Student: Which surface of the target does the binder cover? The target is an anti-sigma factor antagonist from Rhizocola hellebori, possibly just one domain of it, and the binder is a 94-residue miniprotein.
Target sequence: MYVEAAIQAAHTASVRIVGELTFESVAEAREQLRALIDAGCRHLVVDIGRLDFCDSTGLGLLLQLRAELIDGAGCLELRGAHGQPRRILDITGAHILFTAAERHRTTSPATSSGRMGVGSH
Starting design: NKKFFLFEYEDFSEESLRVIMEGLKERFKELLKDEDVSEEELEELVEMALAFMFKNEFEKEILKNFASFSEEDKKIIMSFFNLDGIIEEYEKRR

Backbone model:
Amino acid sequence: MYVEAAIQAAHTASVRIVGELTFESVAEAREQLRALIDAGCRHLVVDIGRLDFCDSTGLGLLLQLRAELIDGAGCLELRGAHGQPRRILDITGAHILFTAAERHRTTSPATSSGRMGVGSH
Amino acid sequence: NKKFFLFEYEDFSEESLRVIMEGLKERFKELLKDEDVSEEELEELVEMALAFMFKNEFEKEILKNFASFSEEDKKIIMSFFNLDGIIEEYEKRR
Repeated sequence: MYVEAAIQAAHTASVRIVGELTFESVAEAREQLRALIDAGCRHLVVDIGRLDFCDSTGLGLLLQLRAELIDGAGCLELRGAHGQPRRILDITGAHILFTAAERHRTTSPATSSGRMGVGSH
Repeated sequence: NKKFFLFEYEDFSEESLRVIMEGLKERFKELLKDEDVSEEELEELVEMALAFMFKNEFEKEILKNFASFSEEDKKIIMSFFNLDGIIEEYEKRR
């Protein structure tokens, strides 16, 4: 697993996570994403188009950082989800939390909009 | 010992909880297939995993309707949980 990152504009960073985001790799990913937040980035655009696997620890990192950025009037977007990470996002209903539209709207876990959530599908 | 889970997680169907517990046990058996693990140890691992999963809101959400998922999606969900981390925590406590 490795992370590529670049600051794109004031307070915006682009990030690409490659490989697997799991309990074994989450500490490195946290460190690199934390560094962007500490540098003043409030909008993280995270490309997971080359992320092949994500376990519960990996998803937990993304949710935790999203919550922290929302508290600071920022956001975390995910782009390019496919394969297993996409299935997990669909199953959990979590993908709606990582769209640009959601940075201005609060949703209930797994019950928003009706197209997502474990029991609806 | 399962009664505490049912009391605190009453949003869960009885069928979903049963299927989750069976799936966790089978998954721990696969992960520990080359080790001597008693039935009691497997049950303790399952109980510990449930305790960790029910503290996480998104993990609770997928568990509420687990029985209704396809068998392929059930396998994906079981692989998603960090059960290796649960095993490490269990061994640290024992």

Tutor: It covers two neighbouring target helices and the loops beside them. One helix offers Ser56, Leu59 and Leu63, the other Arg87, Ile88, Ile91 and Thr92, and the loops add Phe23 and Asp55. So the surface is greasy, with a polar spot at Ser56 and a positive charge at Arg87. The binder meets it mainly with its helices 4 and 5 and nearby loops. Structures and binding effects alike are computed: they come from a structure prediction model and how it rates the interface, not from experiments.

Student: The first design has four mutations: glutamate 59 to aspartate, isoleucine 77 to methionine, phenylalanine 80 to leucine and glutamate 88 to aspartate. In the starting binder, Glu59 hydrogen-bonds to target Ser56, Ile77 packs against Ile91, and Glu88 grazes Phe23. Phe80 lies on Asp55, Ser56, Leu59 and Ile88, and its backbone pairs with that of Ser56. What happens?

Tutor: Predicted affinity is lower, so the starting design stays the incumbent. The model doesn't settle on a reliable arrangement, so there are no new contacts to read. Leucine is smaller than phenylalanine and not aromatic, which may weaken the central packing, but four changes together can't be separated.

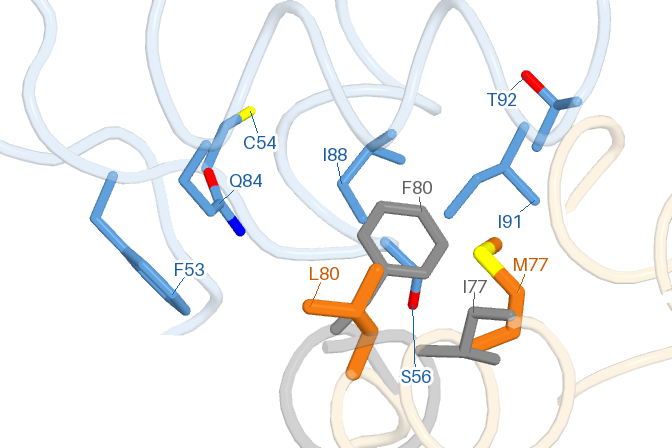
Close-up of phenylalanine 80 to leucine and isoleucine 77 to methionine, with old side chains gray, new ones orange, and the target's Phe53, Cys54, Ser56, Gln84, Ile88, Ile91 and Thr92 blue. These views use one predicted model apiece and draw its polar contacts as dashes; the text goes by what most predictions agree on, which may be fewer bonds.

Student: Next is a single mutation in helix 4, phenylalanine 58 to leucine. Phe58 packs on target Leu63.

Tutor: Here predicted affinity is higher, and the leucine version becomes the incumbent. Leu58 rests on target Leu59 and Thr92 instead of Leu63. A smaller greasy side chain probably fits better between the two target helices.

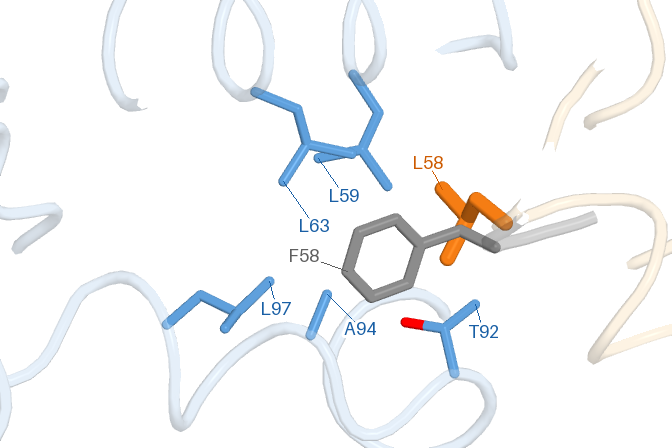
Close-up of phenylalanine 58 to leucine, with the target's Leu59, Leu63, Thr92, Ala94 and Leu97.

Student: What about aspartate 73 to glutamate together with glutamate 88 to asparagine? Asp73, in helix 5, forms a salt bridge with target Arg87 and packs on Ile91, while Glu88, in helix 6, only brushes Phe23.

Tutor: Predicted affinity is much lower, and both mutations are dropped. Glu73 still packs on Ile91, but its salt bridge with Arg87 is gone, and Asn88 has no lasting contact. The longer acid keeps the charge, yet seems to place it less well. The asparagine may also contribute.

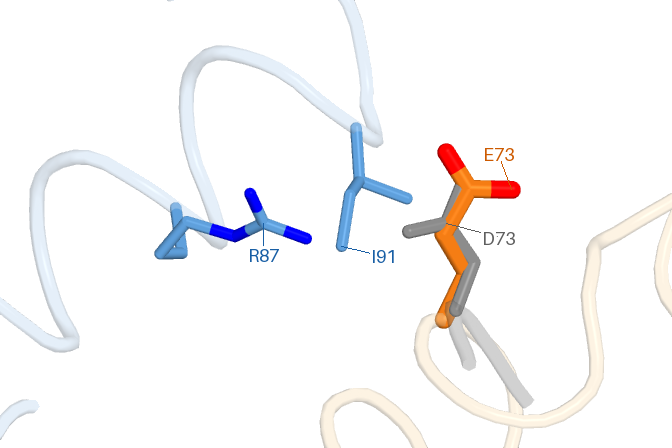
Close-up of aspartate 73 to glutamate, with the old binder laid onto the new pose and the target's Arg87 and Ile91 shown.

Student: Then four at once: leucine 58 to glycine, glutamate 59 to arginine, phenylalanine 81 to methionine and glutamate 88 to asparagine. Leu58 packs on target Leu59 and Thr92, and Glu59 bonds to and packs on Ser56. Phe81, in a loop, and Glu88 make only slight contact, with Ser56 and Phe23.

Tutor: Predicted affinity is again much lower, and the incumbent stands. The modelled complex is too uncertain to give contacts. Glycine has no side chain to fill the greasy spot and arginine reverses the charge at 59, so either could hurt, but the design doesn't say which does.

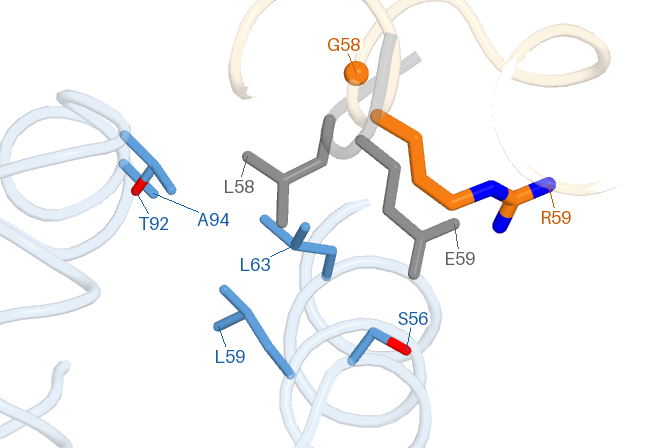
Close-up of leucine 58 to glycine and glutamate 59 to arginine, laid onto the earlier design's pose, with the target's Ser56, Leu59, Leu63, Thr92 and Ala94.

Student: Methionine 53 to asparagine, in helix 3, is a mutation on its own. Met53 has no steady contact with the target.

Tutor: Predicted affinity is lower, and Met53 stays. Asn53 does gain a hydrogen bond to target Ser56, but Glu59 loses its own, and Leu58 now also touches Ala94. The new bond probably replaces an existing one rather than adding to it.

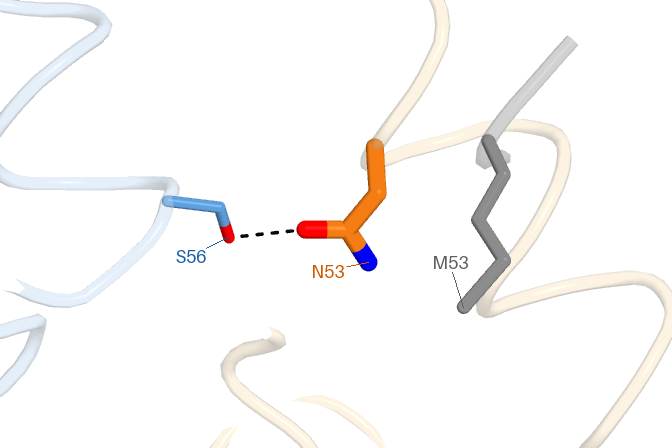
Close-up of methionine 53 to asparagine, with the target's Ser56.

Student: And phenylalanine 4 to glutamate, in helix 1? Phe4 doesn't touch the target either.

Tutor: It also comes out with lower predicted affinity, so the incumbent is unchanged. Glu4 makes no target contact, so the interface doesn't explain the drop. Perhaps a charge in place of a large greasy side chain disturbs the binder itself.

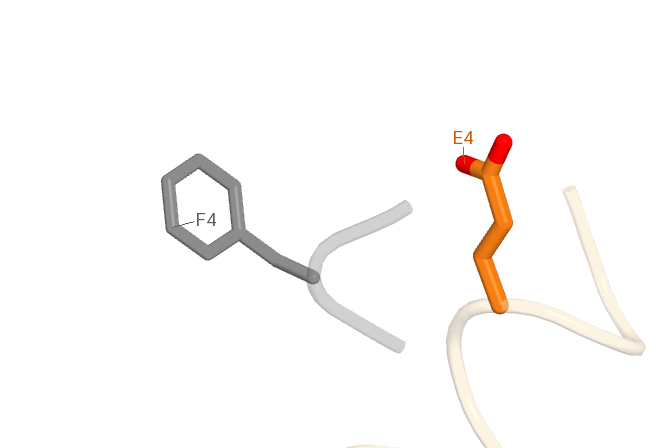
Close-up of phenylalanine 4 to glutamate, with the old binder laid onto the new pose and no target residue near enough to show.

Student: Now leucine 58 back to phenylalanine, paired with phenylalanine 81 to tyrosine. Leu58 packs on target Leu59 and Thr92, and Phe81 just reaches Ser56.

Tutor: Predicted affinity is much lower, and Leu58 and Phe81 remain. Phe58 packs on Leu63, Thr92 and Ala94, and Tyr81 packs on Ser56, but the hydrogen bond from Glu59 to Ser56 disappears. More contact doesn't help here. The result agrees with the earlier gain from leucine at 58, though Tyr81 may share the blame.

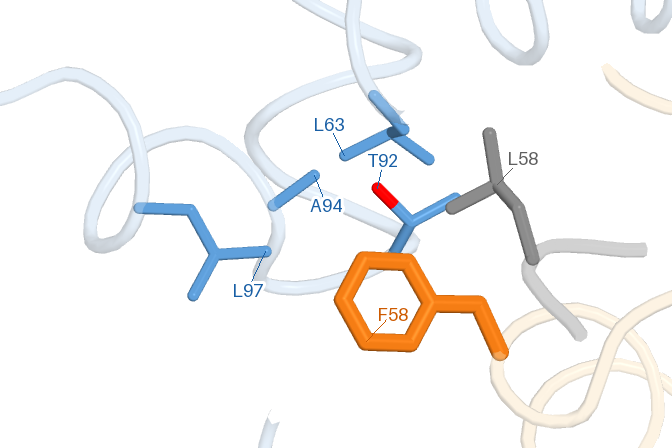
Close-up of leucine 58 to phenylalanine, with the old binder laid onto the new pose and the target's Leu63, Thr92, Ala94 and Leu97 shown.

Student: Isoleucine 76 to valine, in helix 5, looks like a small change. Ile76 packs on target Arg87 and Ile88.

Tutor: Even so, predicted affinity is much lower, and Ile76 is kept. Val76 holds both contacts and adds Ile91, so the contacts don't account for the loss.

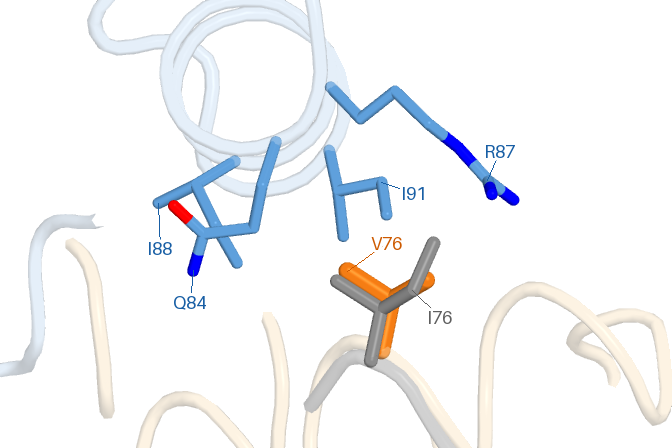
Close-up of isoleucine 76 to valine, with the target's Gln84, Arg87, Ile88 and Ile91.

Student: The next design combines phenylalanine 69 to valine, phenylalanine 80 to histidine, aspartate 84 to valine and glutamate 88 to aspartate. Phe69, in a loop, packs on target Ile91. Phe80 covers Asp55, Ser56, Leu59 and Ile88, while Asp84 packs on Phe23 and Glu88 barely meets it.

Tutor: The model gives much lower predicted affinity, and none of the four is kept. No dependable pose emerges, so the new contacts are unknown. Two phenylalanines facing greasy target residues are replaced by a smaller and a more polar side chain, a plausible cause that can't be isolated.

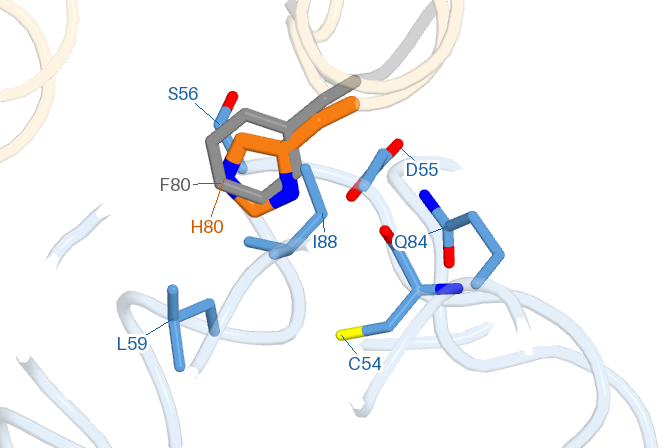
Close-up of phenylalanine 80 to histidine, with the target's Cys54, Asp55, Ser56, Leu59, Gln84 and Ile88.

Student: Another set of four: glutamate 59 to glutamine, isoleucine 76 to tryptophan, phenylalanine 81 to tyrosine and aspartate 84 to valine. Glu59 bonds to target Ser56, Ile76 packs on Arg87 and Ile88, Phe81 skims Ser56, and Asp84 packs on Phe23.

Tutor: Predicted affinity is much lower, leaving the incumbent in place. Once more the pose is too unsure to interpret. Tryptophan is far bulkier than isoleucine and glutamine lacks glutamate's charge. Either might matter, and the design can't tell them apart.

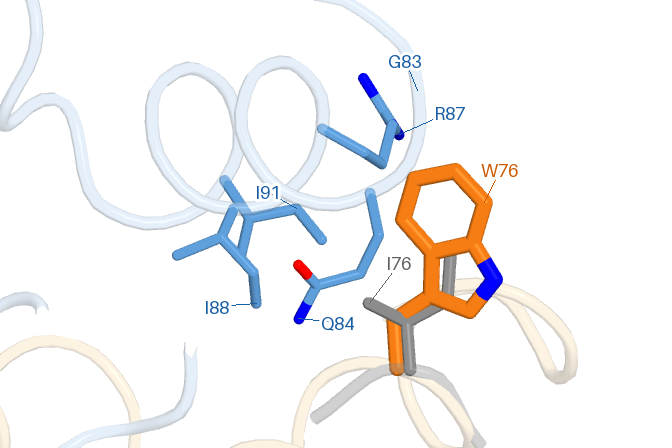
Close-up of isoleucine 76 to tryptophan, laid onto the earlier design's pose, with the target's Gly83, Gln84, Arg87, Ile88 and Ile91.

Student: What if isoleucine 76 becomes aspartate and aspartate 84 becomes arginine? The old contacts are the same: Ile76 on target Arg87 and Ile88, Asp84 on Phe23.

Tutor: Predicted affinity is higher, and both mutations join Leu58 in the new incumbent. Asp76 forms a salt bridge with Arg87, while Asp73 gives up its own. Arg84 has no lasting contact, and Leu58 no longer packs on Thr92. Opposite charges at 76 and Arg87 probably help, but the share due to Arg84 is unknown.

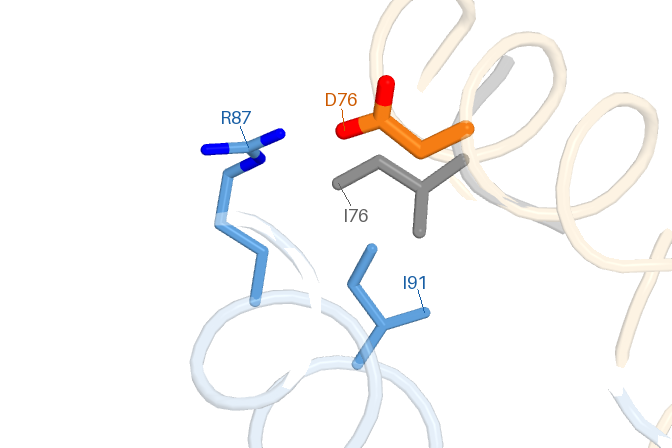
Close-up of isoleucine 76 to aspartate, with the old binder laid onto the new pose and the target's Arg87 and Ile91 shown.

Student: Now two greasy swaps, isoleucine 62 to methionine in helix 4 and phenylalanine 69 to isoleucine in the loop. Ile62 packs on target Thr92, and Phe69 on Ile91.

Tutor: Predicted affinity is much lower, and both original residues stay. Met62 still packs on Thr92, but Ile69 loses Ile91, and the whole binder shifts on the target. Isoleucine may be too small to replace the aromatic ring at 69, though Met62 could play a part.

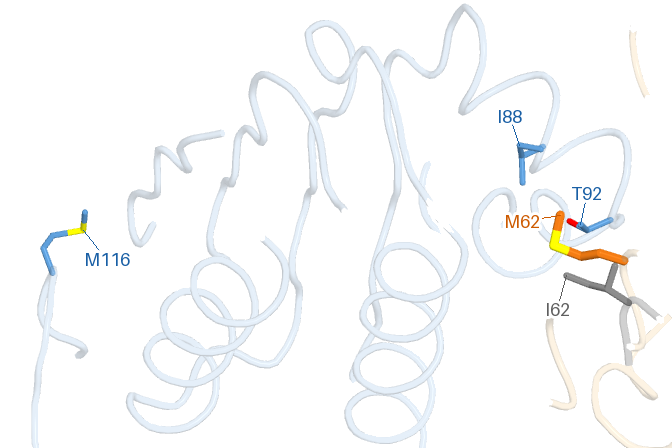
Close-up of isoleucine 62 to methionine, with the target's Ile88, Thr92 and Met116.

Student: Four more: glutamate 61 to methionine, lysine 64 to threonine, phenylalanine 80 to threonine and asparagine 82 to lysine. Glu61 packs on target Met116, Lys64 touches nothing steadily, and Asn82, in a loop, packs on Phe23. Phe80 now reaches Cys54 as well as Asp55, Ser56, Leu59 and Ile88.

Tutor: Predicted affinity is much lower, and the incumbent holds. The contacts can't be read with any confidence. Threonine is much smaller than phenylalanine and partly polar, so a loss of packing at 80 is a reasonable suspicion, not a proven cause.

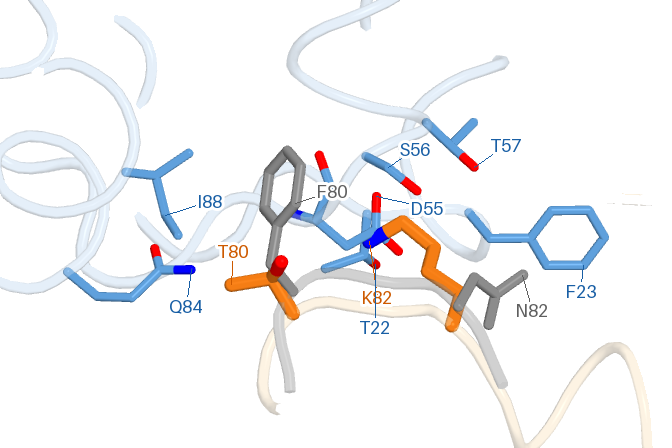
Close-up of phenylalanine 80 to threonine and asparagine 82 to lysine, laid onto the earlier design's pose, with the target's Thr22, Phe23, Asp55, Ser56, Thr57, Gln84 and Ile88.

Student: And phenylalanine 66 to tyrosine with asparagine 82 to glycine? Phe66, in helix 4, has no steady target contact, and Asn82 packs on Phe23.

Tutor: Predicted affinity is essentially unchanged, so the incumbent is retained. Tyr66 still makes no steady contact, and Gly82 only lightly meets Asp55 and Ser56. Asparagine's packing on Phe23 probably contributes little, unless the two mutations offset each other.

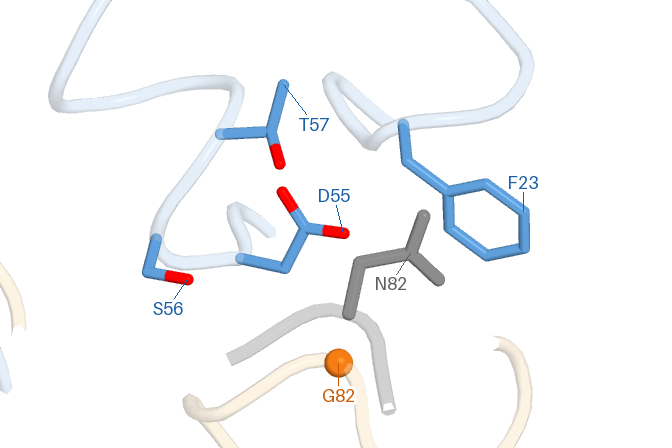
Close-up of asparagine 82 to glycine, with the target's Phe23, Asp55, Ser56 and Thr57.

Student: The following design changes methionine 21 to lysine, glutamate 41 to glutamine, phenylalanine 81 to leucine and asparagine 82 to phenylalanine. Met21 and Glu41 lie away from the target, Phe81 touches Ser56 faintly, and Asn82 packs on Phe23.

Tutor: Predicted affinity is higher, and all four mutations are carried forward. Phe82 packs on target Phe23 and Thr57, and Leu58 gains contact with Ser56. Leu81 still touches Ser56 only faintly, and Lys21 and Gln41 stay clear of the target. An aromatic side chain facing Phe23 is the likeliest help, though the other three may contribute.

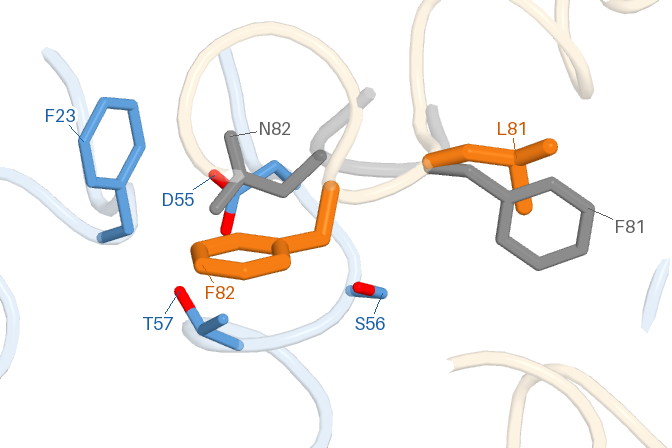
Close-up of asparagine 82 to phenylalanine and phenylalanine 81 to leucine, with the target's Phe23, Asp55, Ser56 and Thr57.

Student: Isoleucine 62 to leucine comes alone. Ile62 packs on target Thr92.

Tutor: Predicted affinity is lower, and Ile62 stays. Leu62 packs on the same Thr92, so the contacts give no reason. The two side chains are equal in size and differ only in shape, which may matter here.

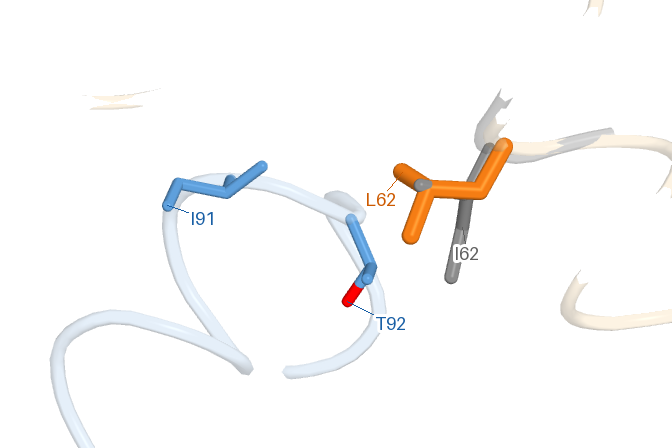
Close-up of isoleucine 62 to leucine, with the target's Ile91 and Thr92.

Student: Then phenylalanine 69 to lysine, aspartate 73 to glutamine, phenylalanine 82 to aspartate and glutamate 88 to arginine. Phe69 and Asp73 pack on target Ile91, and Phe82 on Phe23 and Thr57. Glu88 packs on Phe23 but sits near Glu24, a like charge.

Tutor: Predicted affinity is lower, and none of these is adopted. Lys69 loses Ile91, and Asp82 loses its packing and sits near Asp55, another negative charge. Arg84 also lets go of Phe23. Gln73 and Arg88 keep their contacts, and Ile62 gains Ile91. Lost packing and repulsion at 82 probably weigh most, but the four can't be separated.

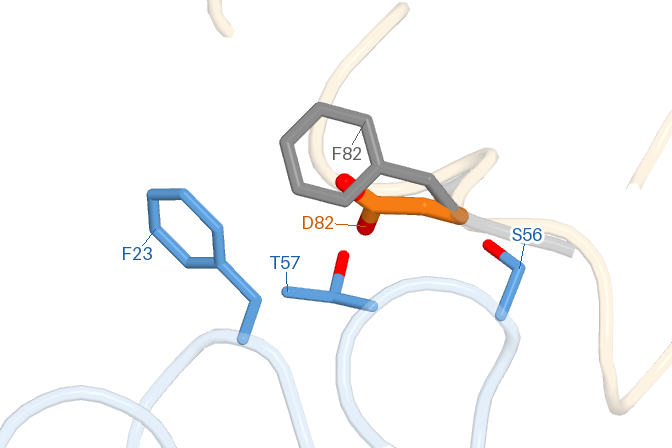
Close-up of phenylalanine 82 to aspartate, with the target's Phe23, Ser56 and Thr57.

Student: Which design is best overall, then?

Tutor: The incumbent that carries Lys21, Gln41, Leu58, Asp76, Leu81, Phe82 and Arg84. Its predicted affinity is far higher than the starting design's, and its modelled interface is confident, though whether it really binds is unknown.
Best design: NKKFFLFEYEDFSEESLRVIKEGLKERFKELLKDEDVSEEQLEELVEMALAFMFKNELEKEILKNFASFSEEDKKDIMSFLFLRGIIEEYEKRR

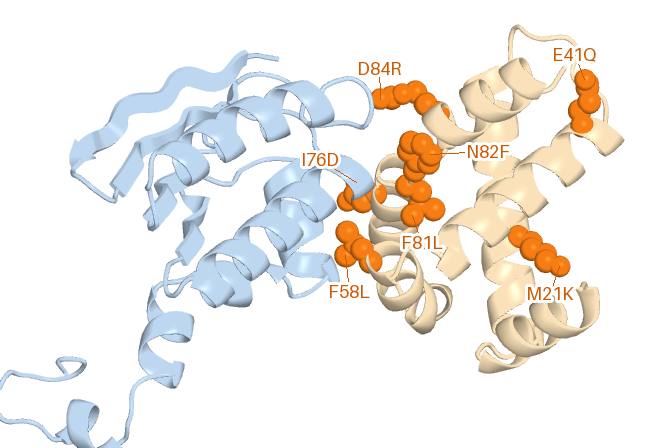
The whole final complex, with the target pale blue, the binder pale orange and the side chains that differ from the start as orange spheres.

Student: So what does this target want from a binder?

Tutor: The predictions favor a mostly greasy face with charge in a few chosen places. Position 58 has the clearest evidence: leucine beats phenylalanine when changed alone, and the designs with phenylalanine or glycine there do worse. At 62, isoleucine is preferred, since even leucine alone lowers predicted affinity.

Keep phenylalanine at 80, against Ser56, Leu59 and Ile88, and at 69, against Ile91. Every design that replaces either one scores lower, though always alongside other mutations. Phenylalanine at 82 suits Phe23, while aspartate there sits near Asp55 in a design that loses ground.

For charge, an acid at 76 can pair with Arg87. Valine alone does much worse there, but aspartate was tried only together with Arg84. Keeping Glu59 near Ser56 and Asp73 beside Ile91 is also favored, on evidence from mixed designs.

Avoid judging a mutation by contacts alone: asparagine 53 gains a hydrogen bond and valine 76 an extra contact, yet both lower predicted affinity. And be careful away from the interface too, as glutamate at 4 shows.